# Shaping a nanobody against an HNH domain-containing protein

The target is an HNH domain-containing protein from the Terrabacteria group, and its sequence here may represent a single domain. The site combines a histidine-bearing loop, neighbouring strands and part of a helix.

Target sequence: MACELCEREVEHLTVHHLIPKQKKGHHGPKINICSACHRQIHNLFDNTRLAQELNSVEKLRNEPQMQKFITWVRKQNPHKRVKVHPHKG

Starting nanobody (VHH): EVQLVESGGGVVQPGRSLRLSCAASGFTLSDNYMSWVRQAPGKGLEWIGDIGSDGSTYYNPSLKSLVTISRDDSTNTLYLQMNSLRAEDTAIYYCAKLQEGPDYDTLLWGKGTLVTVSS

Predicted starting complex, target first:
């Protein structure tokens, strides 16, 4: 199956909850993304911004830092672990 | 062994209704968060809705008026009722079990059942 952010075909997908779990438990819109995209989302954005501003796959794809990462990660081998580095940590 | 087996798919005319089943084994449905997800040809995955352990449901707003999720605890079976089917509802439909992990949650997927809406 393909990652909903970078579109690479990967062996295992993870679940990103677009609505924070603490508000609705596990209910709500979910996207299935590779672990590299998932780690980068949490490296770049706090939960408040994710919930308020980046609460759809379209908004995440269009966010400038995420777009830059997606362009880069699409060039990486989907069967190889990808190191992600936080901007400034 | 945990298994999910979807059934009830097939070719159906537009405007008709269809109920899909998901037989679960190796775990108790009513103890878990379950989801229905679909994938149309050439498209990404689309979340349809969830049913929680308490029986509460939550649906994709674009589909809410067209779908109903239910379960029968005595048969350990999850259901997806779909009404007023359209050609864009043609997809492989999966039931899925939410699996909490230490880092990220994942979904355990069934094999899927194909629904083709065609006149």
């Amino acid at each position: 199956m393909a990652c909903e952010l970078c579109e690479r075909e990967v062996e295992h997908l993870t679940v990103h909850h677009l609505i924070p779990k603490q508000k609705k438990g596990h209910h709500g819109p979910k996207i299935n993304i590779c672990s590299a995209c998932h780690r980068q989302i949490h490296n770049l954005f706090d939960n408040t911004r994710l919930a308020q501003e980046l609460n759809s796959v379209e908004k995440l794809r269009n966010e400038p830092q995420m777009q830059k990462f997606i362009t880069w990660v699409r060039k990486q081998n989907p069967h190889k672990r990808v190191k992600v580095h936080p901007h400034k940590g | 062994e945990v298994q999910l087996v979807e059934s009830g798919g097939g070719v159906v005319q537009p405007g008709r209704s269809l109920r899909l089943s998901c037989a679960a084994s190796g775990f108790t449905l009513s103890d878990n968060y379950m989801s229905w997800v679909r994938q149309a040809p050439g498209k990404g995955l689309e979340w349809i809705g969830d049913i929680g352990s308490d029986g509460s449901t939550y649906y994709n707003p674009s589909l809410k008026s067209l779908v109903t999720i239910s379960r029968d605890d005595s048969t350990n079976t999850l259901y997806l009722q779909m009404n007023s089917l359209r050609a864009e509802d043609t997809a492989i439909y999966y039931c899925a079990k939410l699996q909490e992990g230490p880092d990220y949650d994942t979904l355990l997927w069934g094999k899927g059942t194909l629904v083709t809406v065609s006149s």

All structures and binding outcomes here are computed, and only experiments could confirm them. Residues are numbered sequentially along each chain, without an antibody numbering scheme. Each round mutates the template, meaning the best nanobody so far, which is replaced only when a variant beats it.

## Contacts with the target's loop, strands and helix

Round 1: What happens with T57→S and L98→Q? T57 in CDR2 grazes target H27, while L98 in CDR3 rests against target H26.

Result: Predicted binding is reduced, and the variant has no reliable placement on the target. Glutamine may suit this contact less than nonpolar leucine, though either mutation could be responsible.

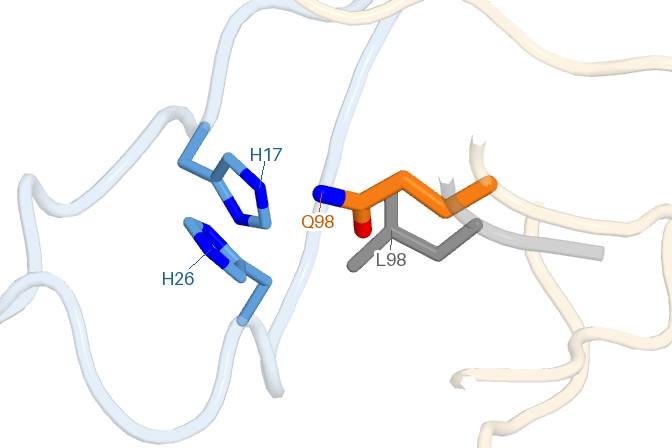
L98→Q beside target H17 and H26, with the old side chain gray, the new one orange and target residues blue. The close-ups each come from a single predicted structure, whose polar contacts are dashed; only those that persist from model to model count as bonds in the text.

Round 2: How do Y33→Q and T106→V fare? Y33 in CDR1 lies against target H26 and H27 and hydrogen-bonds to both. T106 in CDR3 brushes target L13, T14 and V15.

Result: The variant is a poorer predicted binder, with an uncertain pose. Glutamine may not make up for the tyrosine's contacts.

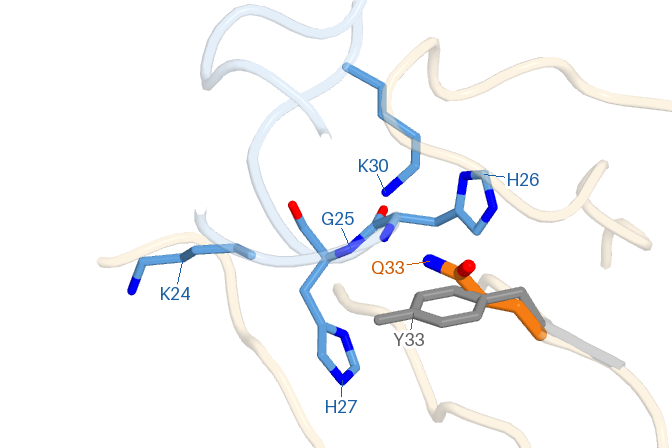
Y33→Q near target H26, H27 and K30, overlaid on the template's pose.

Round 3: What follows from L98→Y and Y104→G in CDR3? L98 meets target H26, and Y104 nestles against target T14 and the helix residues H38 and R39.

Result: The modelled interface deteriorates, and no dependable pose emerges. Glycine leaves no side chain to cover the helix, a plausible cost.

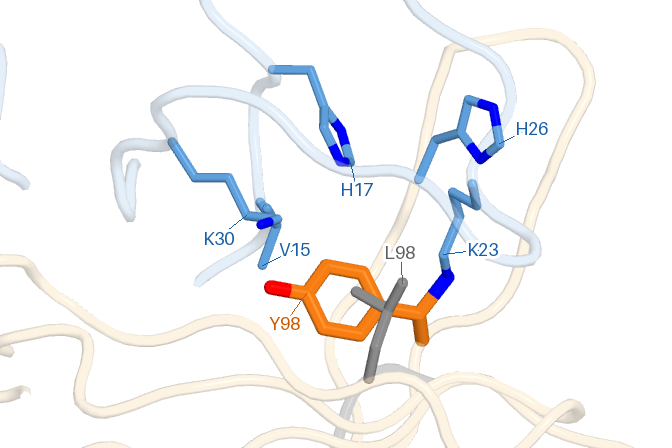
L98→Y with target V15, H17, H26 and K30.

Round 4: What about Y104→F with L107→K? The tyrosine contacts target T14, H38 and R39, and L107 in CDR3 leans on target V15 in a strand.

Result: Predicted affinity is lower, and the new contacts are unclear. A charged lysine may be a poor partner for nonpolar valine.

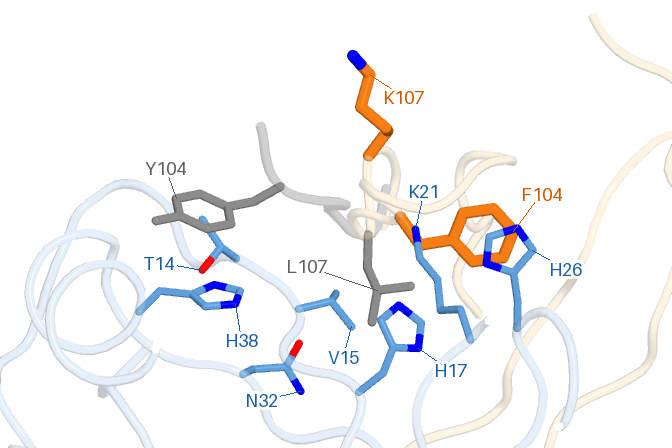
Y104→F and L107→K near target T14, V15 and H38, overlaid on the template's pose.

Round 5: How does the design respond to Y58→N and Y104→T? Y58 in CDR2 spans target I19, K24, H27 and G28, while Y104 covers target T14, H38 and R39.

Result: It is predicted to bind worse and cannot be placed with confidence. Trading two broad rings for small polar groups probably sacrifices packing.

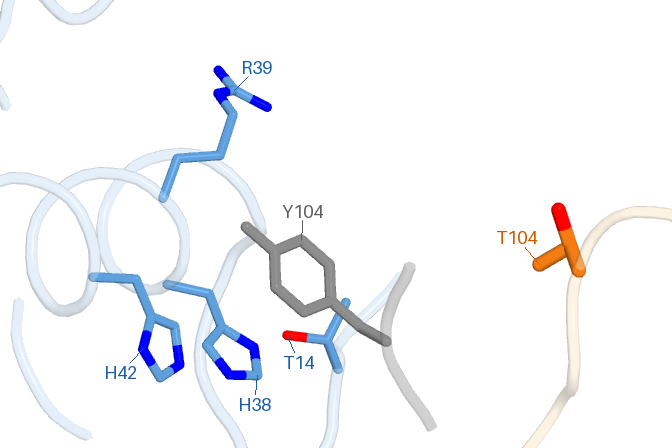
Y104→T by target T14, H38 and R39, overlaid on the template's pose.

Round 6: What do Y33→E and S56→N do? Y33 packs and hydrogen-bonds with target H26 and H27, and S56 in CDR2 hydrogen-bonds to that same H27.

Result: Predicted binding is reduced, with no settled pose. Changing two partners of one histidine together may disturb the hold on the loop.

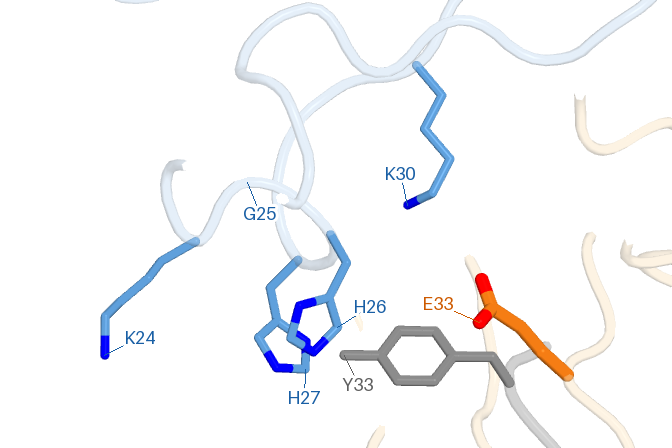
Y33→E beside target H26, H27 and K30.

Round 7: What comes of E100→T and Y104→T? E100 in CDR3 touches and hydrogen-bonds to target H26, and Y104 sits against target T14, H38 and R39.

Result: Predicted affinity is lower, and the geometry is uncertain. Threonine may be too short to preserve either set of contacts.

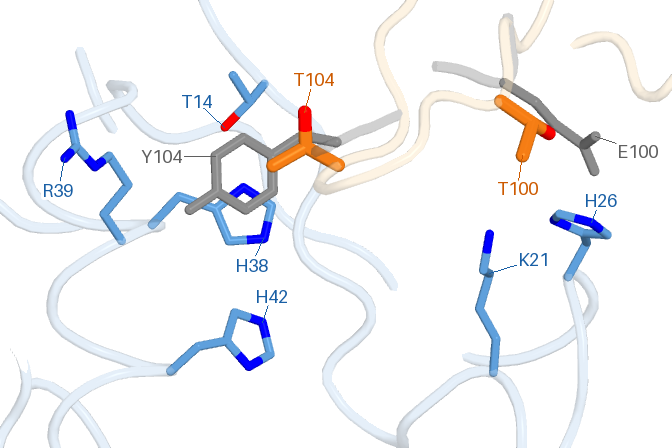
E100→T and Y104→T with target T14, H26, H38 and R39.

Round 8: How does T57→S fare alongside L107→D? T57 only skims target H27, whereas L107 makes a nonpolar contact with target V15.

Result: This is a poorer predicted binder without a trustworthy pose, so the starting design remains the template. Aspartate beside valine would likely shed water without gaining a compensating partner.

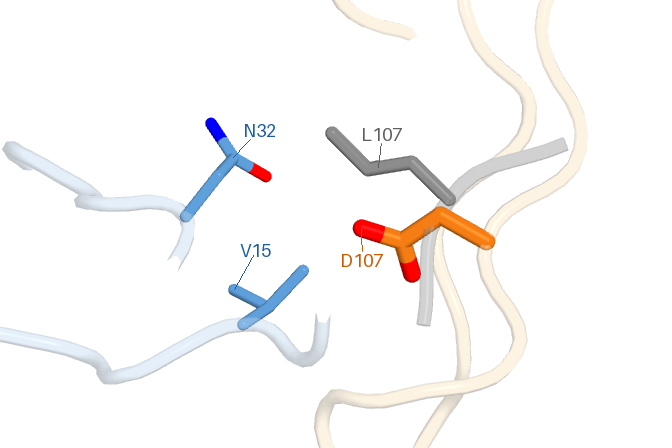
L107→D near target V15 and N32, overlaid on the template's pose.

Round 9: What happens with D103→E and Y104→F? D103 in CDR3 has no lasting target contact, while Y104 lies on target T14, H38 and R39.

Result: Predicted binding is improved, and both mutations enter the template. E103 rests against target R39 and forms a salt bridge with it, and F104 keeps the ring's contacts, although binder D105 loses its hydrogen bond to target H17. Glutamate's extra reach may explain the gain, and the tyrosine hydroxyl appears dispensable.

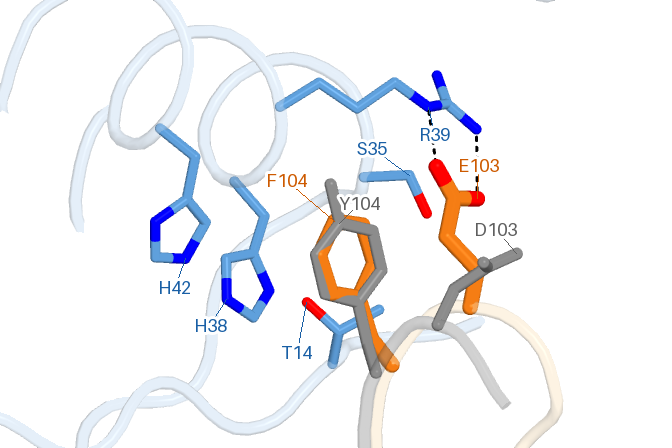
D103→E and Y104→F with target T14, H38 and R39.

## The interface margins and the CDR3 patch

Round 10: What is the effect of G52→Y and T106→H? G52 in CDR2 just reaches target H27, and T106 lightly touches target L13, T14 and V15.

Result: The modelled interface deteriorates sharply, leaving no convincing pose. One or both positions may lack room for a ring.

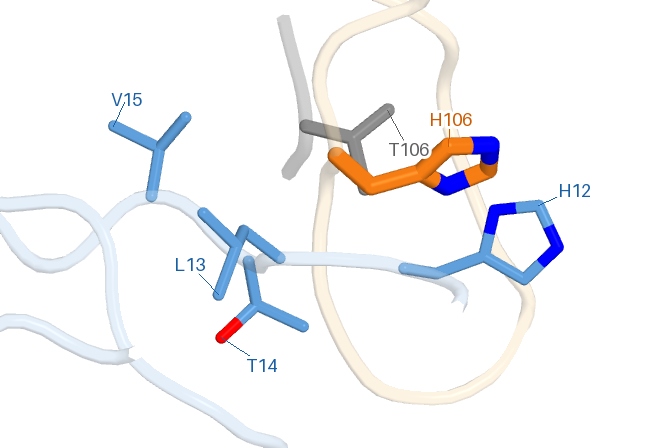
T106→H beside target L13, T14 and V15.

Round 11: How do S35→Y and F104→N fare? Binder S35 in CDR1 grazes target K30, and F104 presses against target T14, H38 and R39.

Result: Predicted affinity is far lower, and the placement is unreliable. Losing the ring at 104, crowding at 35, or both could account for it.

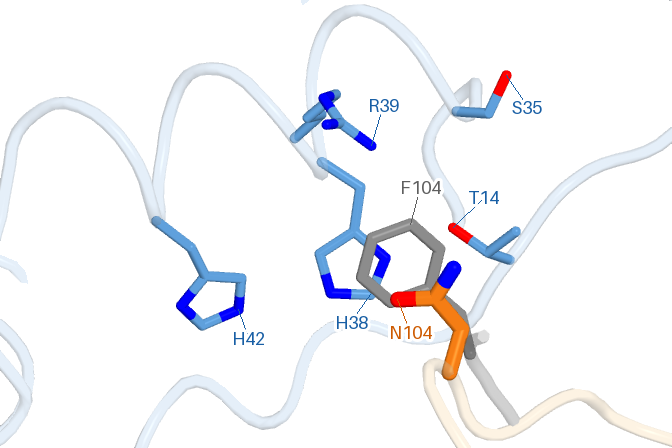
F104→N near target T14, H38 and R39.

Round 12: What about G52→A and S53→K in CDR2? G52 makes glancing contact with target H27, and S53 has no consistent partner on the target.

Result: The variant is predicted to bind better and becomes the template. A52 still only brushes target H27, K53 finds no steady partner, and binder S56 loses its hydrogen bonding to that histidine. These contacts do not explain the gain.

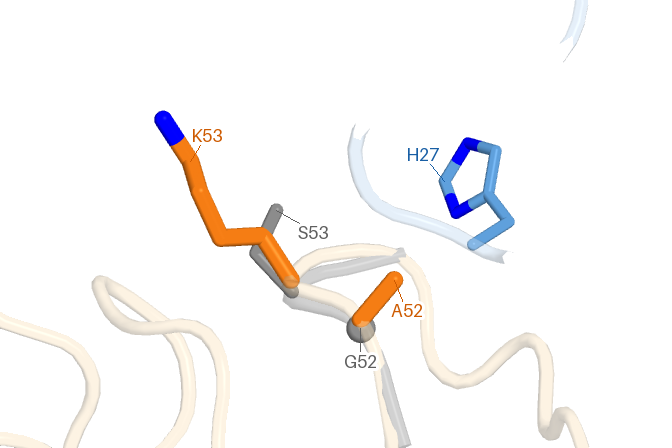
G52→A and S53→K with target H27.

Round 13: What follows from F104→K and T106→L? F104 covers target T14, H38 and R39, and T106 now also rests on target T14.

Result: Predicted binding is greatly reduced, with no clear pose. Lysine removes the ring and may be repelled by target R39, while leucine may crowd the strand.

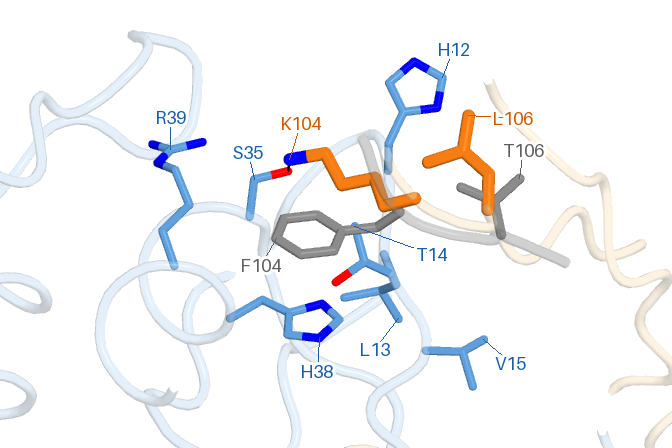
F104→K and T106→L by target T14, V15, H38 and R39.

Round 14: What do L29→F in CDR1 and S56→N in CDR2 do? Neither old residue keeps a steady contact with the target in this template.

Result: The variant is predicted to bind worse. Neither new residue engages the target. Elsewhere, binder D50 gains a hydrogen bond to the backbone of target G28, binder L98 meets target V15, and framework Y94 parts from target M1. These shifts offer no clear explanation.

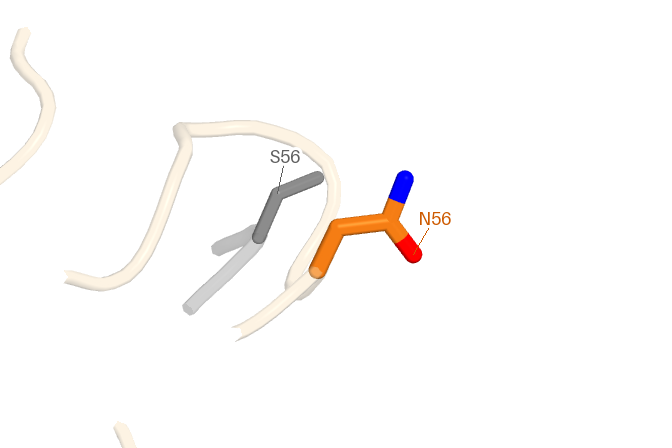
S56→N, with no target residue near enough to draw.

## Around target V15, K30 and N32

Round 15: How does Y33→E fare with L107→F? In this template, Y33 lies against target H27 and L107 against target V15.

Result: Predicted affinity is much higher, and both mutations are carried forward. E33 hydrogen-bonds to target H27 and forms a salt bridge with target K30, while F107 spans target V15 and N32. Binder W47 and L98 gain packing against target K30 and V15 respectively, and binder D105 regains its bond to target H17, though binder T106 eases away from target T14.

Charge pairing and broader packing probably help, but neither mutation is tested alone. Y33→E also appears in the poorer variant of round 6, so its value may depend on the accompanying residues.

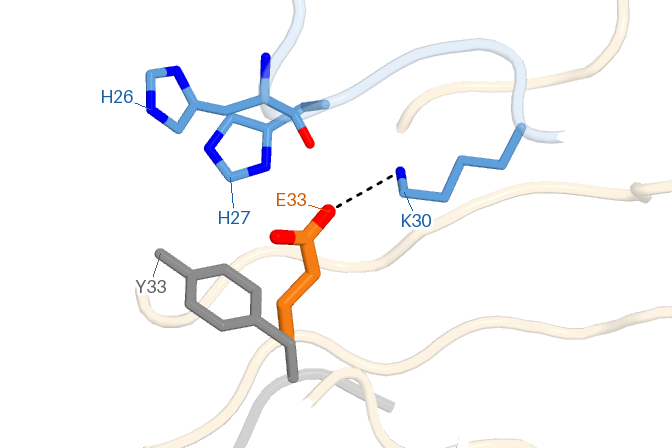
Y33→E with target H26, H27 and K30.

Round 16: What comes of T106→D and F107→E? T106 skims target L13, T14 and V15, and F107 lies across target V15 and N32.

Result: The variant is a far poorer predicted binder, with no dependable placement. Two carboxylates probably suit this partly nonpolar surface badly, consistent with the other charged replacements at 107.

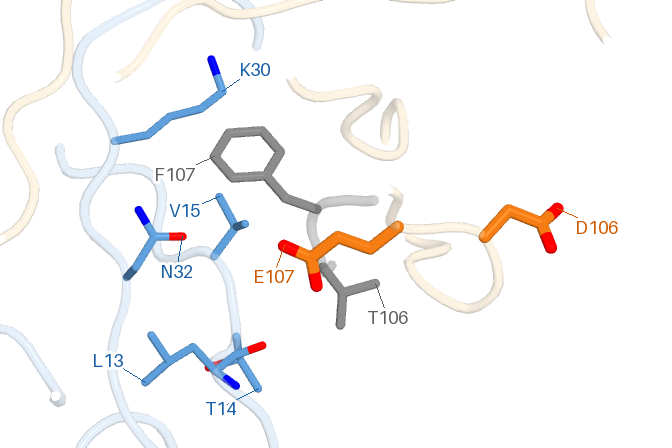
T106→D and F107→E near target T14, V15 and N32, overlaid on the template's pose.

## The whole interface

The best design comes from round 15 and carries Y33→E, G52→A, S53→K, D103→E, Y104→F and L107→F. It is predicted to bind far better than the starting nanobody, and its interface is modelled with confidence.

Final sequence: EVQLVESGGGVVQPGRSLRLSCAASGFTLSDNEMSWVRQAPGKGLEWIGDIAKDGSTYYNPSLKSLVTISRDDSTNTLYLQMNSLRAEDTAIYYCAKLQEGPEFDTFLWGKGTLVTVSS

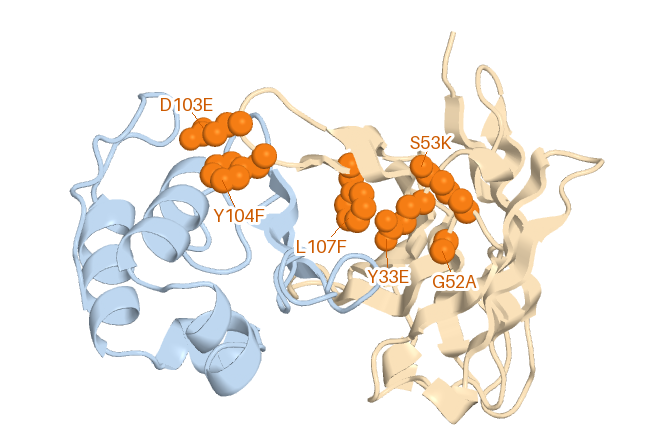
The final complex, with the target pale blue, the binder pale orange and side chains that differ from the start as orange spheres.

The predictions favor acidic side chains that reach the target's positive charges. Binder E33 and D50 pair with target K30, binder E103 with target R39, and binder D105 with target K21. D105 also hydrogen-bonds to target H17 and, backbone to backbone, to target V15.

They also favor aromatic packing, with binder F104 against target T14, H38 and R39, and binder F107 against target V15 and N32. Binder A52 and Y58 contact target H27, and binder L98 meets target V15. The framework contributes too, with W47 on target G28, P29 and K30, and L45, Y94 and W109 around target M1, although none of these four is varied.

Because every round pairs two mutations, preferences at single positions remain inferences. Within that limit, the predictions favor keeping binder position 52 small and retaining threonine at 106, while avoiding a charge at 107 or the loss of the aromatic ring at 104.